The target is C3 and PZP-like alpha-2-macroglobulin domain-containing protein 8, from Rhabditida.

Target sequence: MIAARSQPKEDTWAFQKIGTAFPPNPVKCLGQQNMYVALWYKHGKPIHGRSWNNGGVVECSFPYKKVELSTARQLEGNIQVLQYTGDHNSQGFWYEWIRYGDRLEKSEGRELVHCGDSFPILWKDRPEVRLKLIGRMGKRSPIGYYAIKET

Starting minibinder sequence: NLGDELVSKSDFLKVVRKEAKSPEMFEFMKGLAEEMYAKSKDGKTVTRRKAEYYLEYLLDEYKDYLAKNQ

Computed backbone of the complex, before any changes:
Amino acid sequence: MIAARSQPKEDTWAFQKIGTAFPPNPVKCLGQQNMYVALWYKHGKPIHGRSWNNGGVVECSFPYKKVELSTARQLEGNIQVLQYTGDHNSQGFWYEWIRYGDRLEKSEGRELVHCGDSFPILWKDRPEVRLKLIGRMGKRSPIGYYAIKET
Amino acid sequence: NLGDELVSKSDFLKVVRKEAKSPEMFEFMKGLAEEMYAKSKDGKTVTRRKAEYYLEYLLDEYKDYLAKNQ
């Protein structure tokens, strides 16, 4: 007896060369037509950021200290873009953006989208995916939105 | 406010040359600086405050580069 639908599948992060065409089915940021969830590593530590299609090619921005990293040289040529192909029946989950303050009310069947201590955040009324590297969850504005996997 | 003054790429590179301790360090930081300026709002200037952050970043990146390539 199989149980293939008893567990959600893993996240899919498409490897993406900066300046080339977008991978299919990128996951959008809430309220955005052209803003997608991205991931990149600095010194082995994951950083979430944002990417967008500019004239058919990937551009991106990652928060790092007090600057934004966005060039192929700064990012060593490649980033990862979150993908979602198919639907919840085939994947065992779907993505949602929820308010930070709502994250604890329904924890069953929900999991924060993250990599290590890094996770995508949409601050306030700014439509950016942002990362704060938090060895501990720092105190922040409760107005942000978080990506979650819903089962 | 002096932090809001715009700093051109050429003026910024003069600062980078002054701060670089070798020709190799200057060329490393210049390459990154030119790319960062190209991504600025007008492609030509940034605020003085942002330029100060750029310089801090360039110095740190060169230190990391040296540590990785020893």

Nothing here was measured in a lab: the structures and the effect of every mutation are computed predictions.

## Variant 1: M36S and Y53W

Next to the starting design, which served as the first reference, the M36S/Y53W variant was predicted to bind far worse. In the reference, Met36 on binder helix 2 only grazed the target's Gln74, while Tyr53 on helix 3 rested against the target's Lys66. The variant could not be placed on the target with confidence. Tryptophan may have been too bulky, or serine may have weakened helix 2, but the two effects could not be separated.

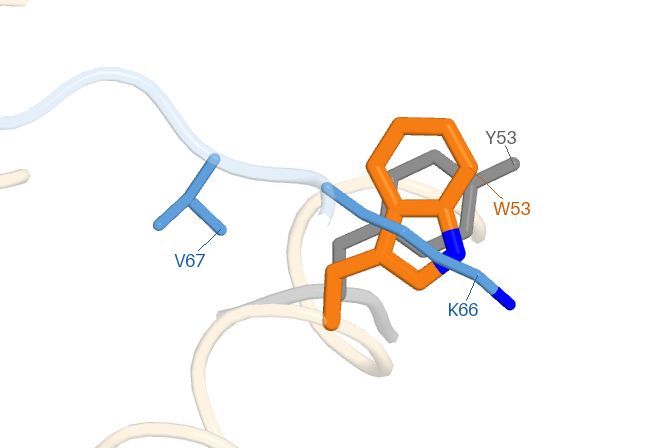
Y53W beside target Lys66 and Val67, with the old side chain in gray, the new one in orange and target residues in blue. Here and below, any dashes link polar atoms that lie close in one sampled model; the text goes by what most predictions agree on, which may be fewer bonds.

## Variant 2: Y57H

With Y57H on binder helix 3, predicted affinity fell sharply relative to the reference. Tyr57 had lain against Tyr64, Val67 and Leu69, a hydrophobic patch on the target's strands. With histidine there, no reliable complex emerged, perhaps because its smaller, more polar ring covered that patch poorly.

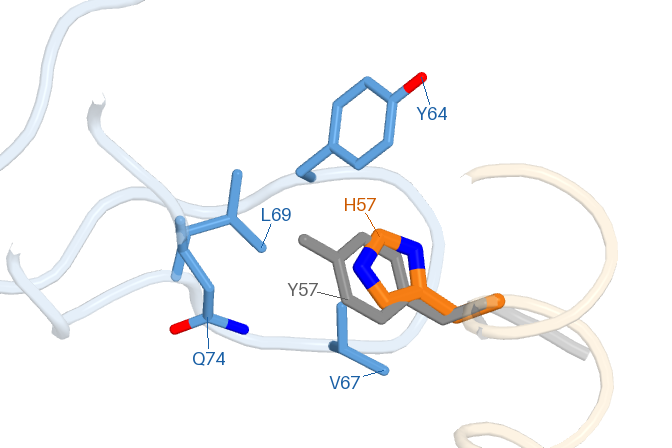
Y57H laid onto the reference pose, with target Tyr64, Val67, Leu69 and Gln74.

## Variant 3: L32G and E35D

The L32G/E35D variant's modelled grip on the target was looser than before. On binder helix 2, Leu32 had leaned on the target's Arg73, which glycine scarcely reached. Asp35 kept the glutamate's hydrogen bond to target Thr71 and its packing against Thr71 and Arg73, and added a salt bridge to that arginine. The binder's Tyr54 also gained a hydrogen bond to target Gln74.

Trading leucine for flexible glycine plausibly cost more than these polar contacts returned. The starting design remained the reference.

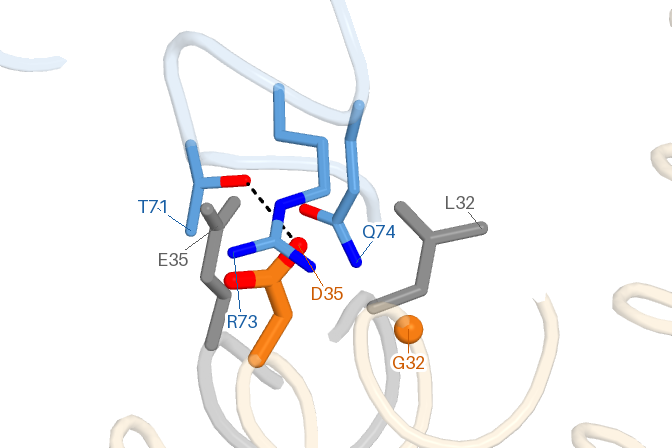
L32G and E35D near target Thr71, Arg73 and Gln74.

## Variant 4: D64E

As far as predicted binding went, D64E was about neutral. Asp64, on binder helix 3, had formed a hydrogen bond with the target's His43. The longer glutamate kept that bond, packed against the histidine and reached target Lys42 for a salt bridge. The added contacts brought no clear benefit, possibly because a more flexible side chain costs more to hold still, and the mutation was not kept.

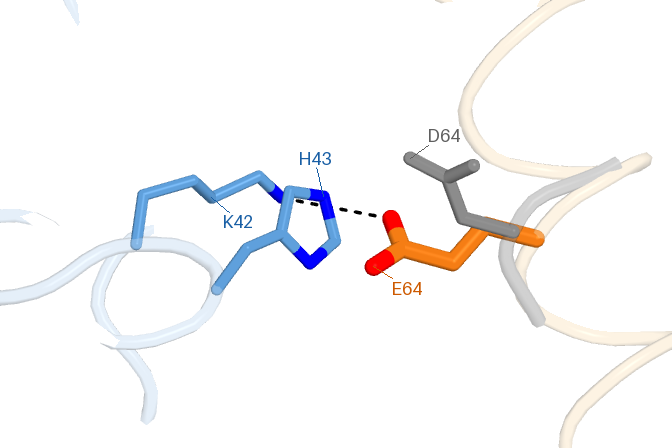
D64E with target Lys42 and His43.

## Variant 5: F28Y and Y57L

Set against the reference, the F28Y/Y57L variant showed far inferior computed binding. Phe28 on binder helix 2 had made a backbone hydrogen bond to target Arg73, and Tyr57 had covered the target's hydrophobic patch. The variant had no dependable bound position. A backbone bond need not depend on the side chain, so suspicion fell on the lost ring at position 57, although F28Y could not be ruled out.

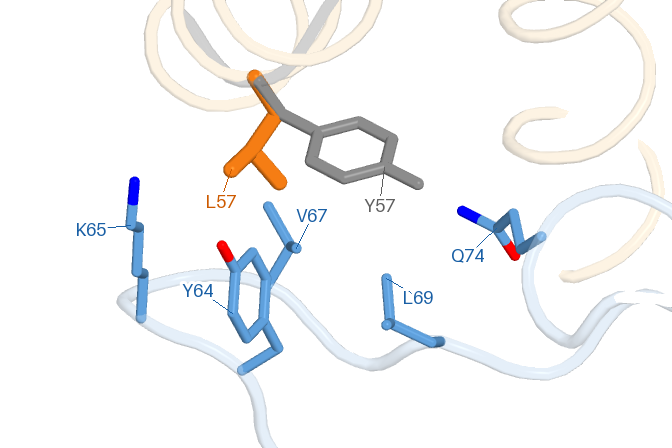
Y57L overlaid on the reference pose, among target Tyr64, Lys65, Val67, Leu69 and Gln74.

## Variant 6: E35Q

The E35Q variant was expected to bind much more weakly than the reference. The binder's Glu35 had hydrogen-bonded to target Thr71 and lain against both Thr71 and Arg73, but with glutamine the docking became uncertain. Glutamine has nearly the same shape and can still form hydrogen bonds, which suggested that the negative charge mattered beside the target's arginine.

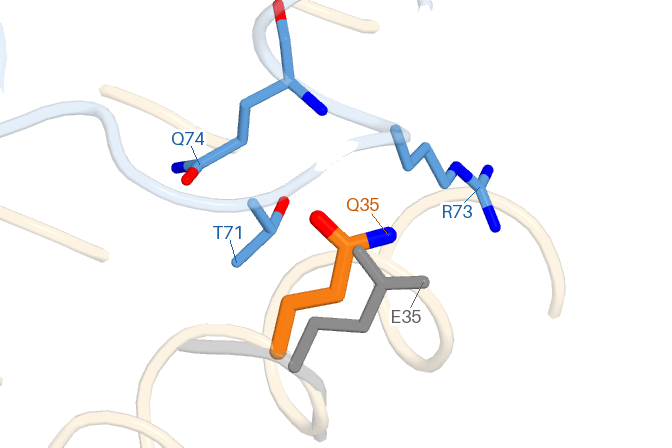
E35Q laid onto the reference pose, near target Thr71, Arg73 and Gln74.

## Variant 7: Y57F

Compared with the reference, the Y57F variant bound far worse in the prediction. Phenylalanine retained the ring that had met target Tyr64, Val67 and Leu69, yet no trustworthy complex formed. The contacts did not explain this, since the binder's Tyr57 had shown packing but no hydrogen bond. Its hydroxyl apparently mattered all the same.

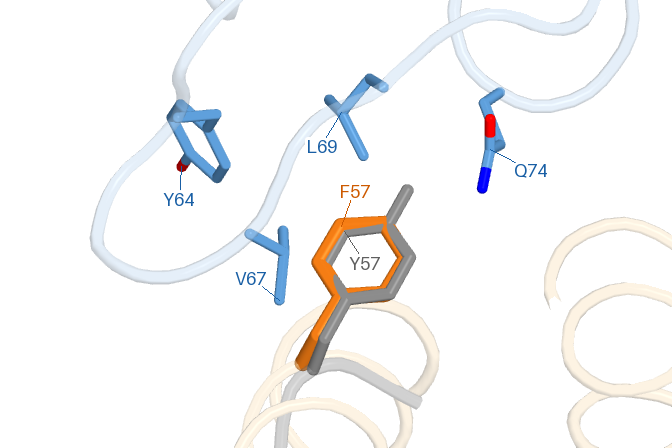
Y57F with target Tyr64, Val67, Leu69 and Gln74.

## Variant 8: G31P and E35D

With G31P and E35D on binder helix 2, predicted affinity increased relative to the reference. Gly31 had only brushed the target's Arg73, whereas Pro31 packed against it and made a backbone hydrogen bond to it. Asp35 stayed against target Thr71, hydrogen bond intact, and exchanged the glutamate's packing on Arg73 for a salt bridge. Elsewhere on the binder, Leu32 gained contact with target Gln74, Lys39 with target Ser70, and Tyr54 formed a hydrogen bond to Gln74.

Proline's rigid ring may have given the arginine a firmer surface to lie on. E35D had also appeared in variant 3, so its salt bridge was no guarantee of a gain, and neither mutation could take sole credit. Both were carried forward in the new reference.

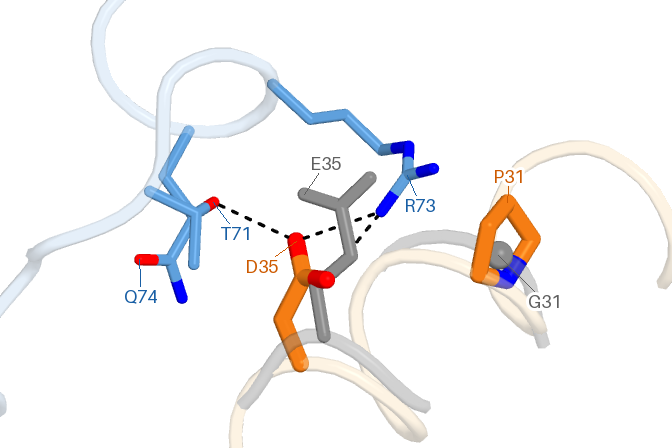
G31P and E35D beside target Thr71, Arg73 and Gln74.

## Variant 9: L32F and E61P

For predicted binding, L32F together with E61P was highly detrimental. The binder's Leu32 had nestled against target Arg73 and Gln74, and Glu61 on helix 3 had formed a salt bridge with target Lys42. The variant's position on the target was unresolved. Proline removed that charge and probably distorted helix 3, while phenylalanine may have crowded the target's helix. Either could have been responsible.

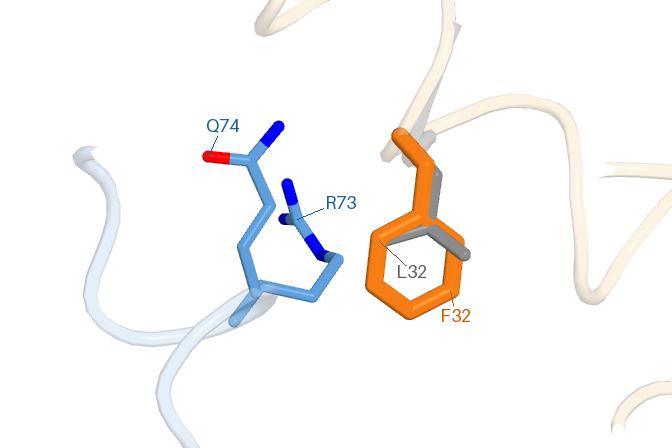
L32F overlaid on the reference pose, with target Arg73 and Gln74.

## Variant 10: E61A

The E61A variant's predicted grip was much looser than before. Alanine could not replace the salt bridge from the binder's Glu61 to target Lys42, and no convincing bound arrangement remained. Because alanine sits comfortably in helices, the missing acidic side chain was a likelier cause than a damaged backbone.

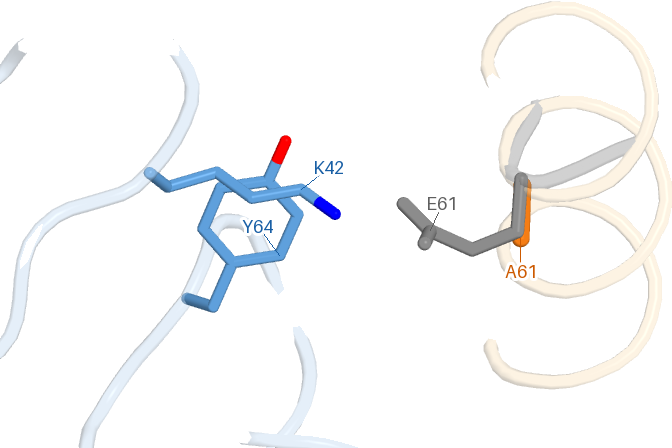
E61A laid onto the reference pose, near target Lys42 and Tyr64.

## Variant 11: K50Q

When the K50Q variant was set against the reference, its computed binding was superior. Neither lysine nor glutamine at this position on binder helix 3 made a lasting contact with the target. The only new contact was elsewhere, between the binder's Asp35 and target Gln74.

The contacts offered no direct explanation. One possibility was that shedding a positive charge eased repulsion from a target surface carrying Lys42, Lys65, Lys66 and Arg73. K50Q joined G31P and E35D in the reference.

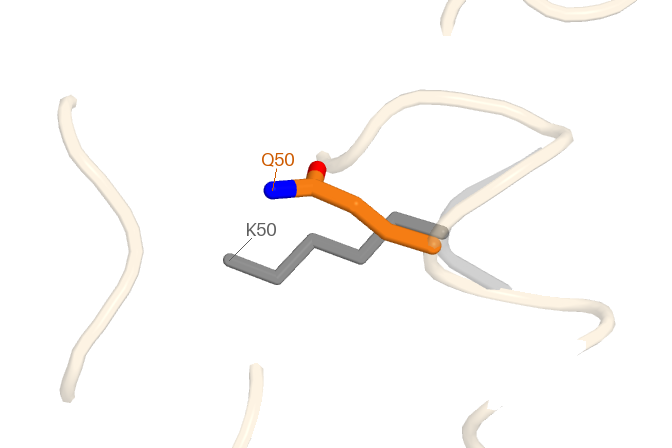
K50Q, with no target residue close enough to be drawn.

## Variant 12: P31G and Y54L

The P31G/Y54L variant was expected to show far weaker binding than the reference. The binder's Gly31 kept the backbone hydrogen bond to target Arg73 but lost proline's packing. On helix 3, Tyr54 had pressed against target Val67 and hydrogen-bonded to Gln74, whereas leucine lost the bond and hardly reached the valine.

The binder's Asp35 also lost contact with Gln74, while its Met36 settled against Val67 and Gln74. That rearrangement evidently did not compensate, though the cost of each mutation remained unknown.

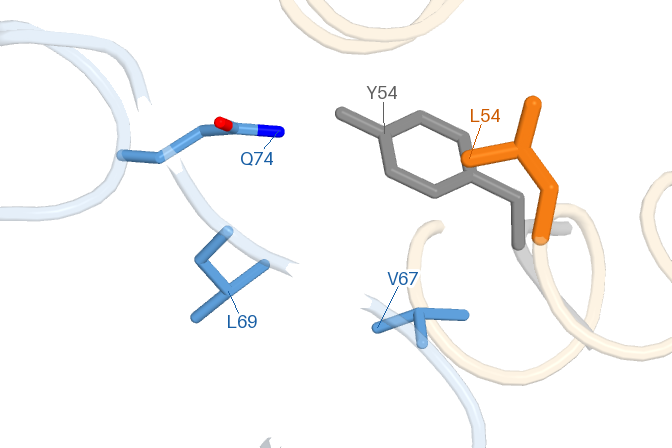
Y54L with target Val67, Leu69 and Gln74.

## Variant 13: D35I and K39G

Next to the reference, the D35I/K39G variant was predicted to bind much worse. The binder's Asp35 had tied helix 2 to target Thr71, Arg73 and Gln74, while Lys39 had lain along the target's loop at Ser70 and Thr71. No reliable complex was obtained. Isoleucine's side chain could supply neither a hydrogen bond nor a salt bridge, and glycine had no side chain to pack, so both mutations may have contributed.

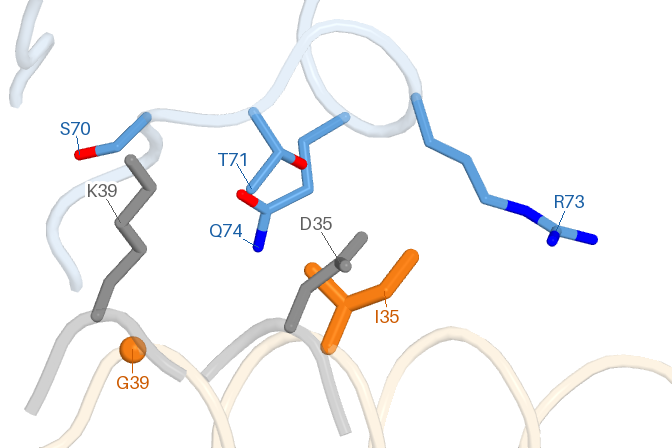
D35I and K39G near target Ser70, Thr71, Arg73 and Gln74.

## Variant 14: Y57T and D60F

With Y57T and D60F on binder helix 3, computed affinity dropped steeply relative to the reference. Tyr57 had spanned the target's hydrophobic patch, and Asp60 had formed a salt bridge with target Lys65. The variant could not be docked with any certainty. Threonine was probably too short for the patch, and phenylalanine offered the lysine no countercharge, but neither was tested alone.

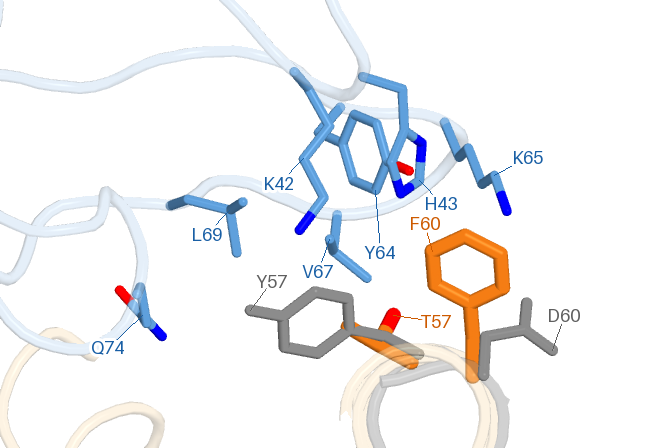
Y57T and D60F laid onto the reference pose, with target residues including Tyr64, Lys65, Val67 and Leu69.

## Variant 15: Y53W and E61Q

As far as modelled binding went, Y53W with E61Q was strongly detrimental. The binder's Tyr53 had rested on target Lys66 and its Glu61 had paired with target Lys42, but the variant had no well-defined binding mode. Losing the charge at position 61 fitted the E61A result. Y53W had again appeared with another mutation, so its own effect stayed open.

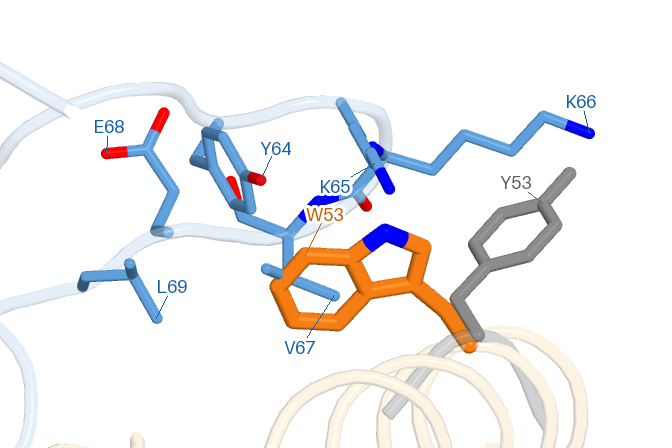
Y53W overlaid on the reference pose, along target residues Tyr64 through Leu69.

## Variant 16: Y57N

The Y57N variant's grip on the target was predicted to be far looser than before. A small polar amide replaced the binder ring that had covered target Tyr64, Val67 and Leu69, leaving no credible placement. Taken with the histidine and phenylalanine results, this suggested that the site needed tyrosine's combination of a large ring and a polar tip.

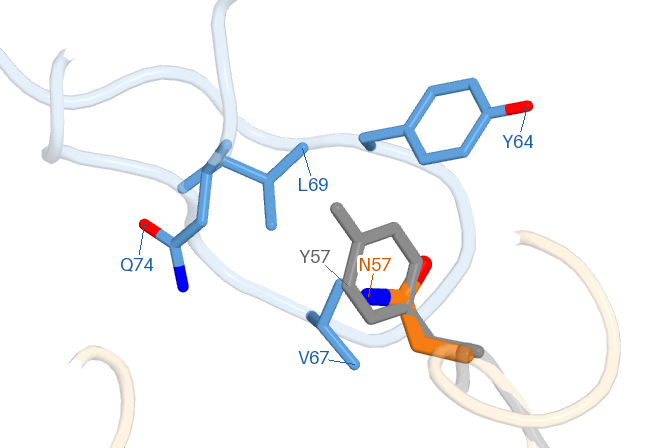
Y57N laid onto the reference pose, with target Tyr64, Val67, Leu69 and Gln74.

## Variant 17: D60G and D64Q

Against the reference, the D60G/D64Q variant's predicted binding was far inferior. The binder's Asp60 had paired with target Lys65, and Asp64 had hydrogen-bonded to target His43. The new complex was too uncertain to read contacts from. Removing both acids probably reduced attraction to this positive surface, and glycine may also have loosened helix 3, so the loss could not be assigned to one position.

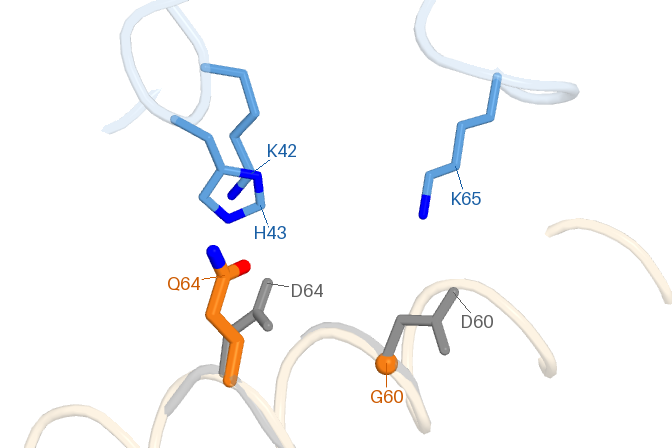
D60G and D64Q overlaid on the reference pose, near target Lys42, His43 and Lys65.

## What the predictions favor

The best design was variant 11, carrying G31P, E35D and K50Q. Its interface was modelled with confidence, and it was predicted to bind far better than the starting design.

Final sequence: NLGDELVSKSDFLKVVRKEAKSPEMFEFMKPLAEDMYAKSKDGKTVTRRQAEYYLEYLLDEYKDYLAKNQ

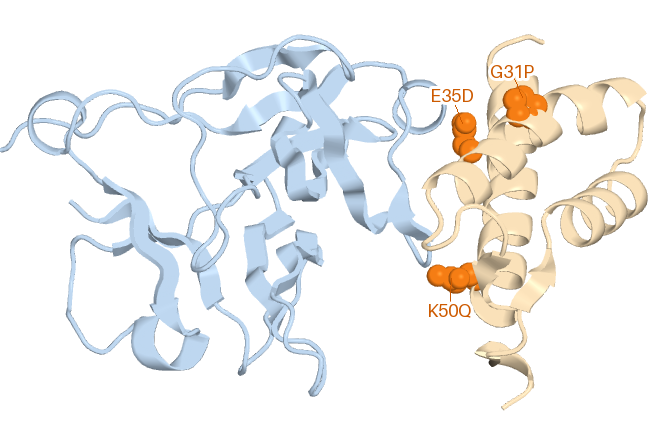
The whole final complex, with the target in pale blue, the binder in pale orange and the side chains changed by G31P, E35D and K50Q as orange spheres.

On binder helix 3, the predictions favor tyrosines facing the target's strands. Tyr57, over target Tyr64, Val67 and Leu69, tolerated none of the replacements tried, even phenylalanine. Tyr54 met target Val67 and Gln74, and Tyr53 met target Lys66. Both look worth keeping, although they were only changed alongside other residues.

They also favor acids opposite the target's basic residues: Asp35 for Arg73, Asp60 for Lys65 and Glu61 for Lys42, with the clearest evidence at binder positions 35 and 61. Position 64, beside target His43, accepted either aspartate or glutamate. At position 50, away from direct contact, neutral glutamine was preferred to lysine.

On binder helix 2, the favored arrangement sets the nonpolar Pro31 and Leu32 against target Arg73, while Asp35 hydrogen-bonds to target Thr71 and Lys39 lies along the same loop. The predictions argue against replacing Tyr57, neutralizing the interface acids or, on the evidence of paired mutations, cutting contacting side chains back to glycine.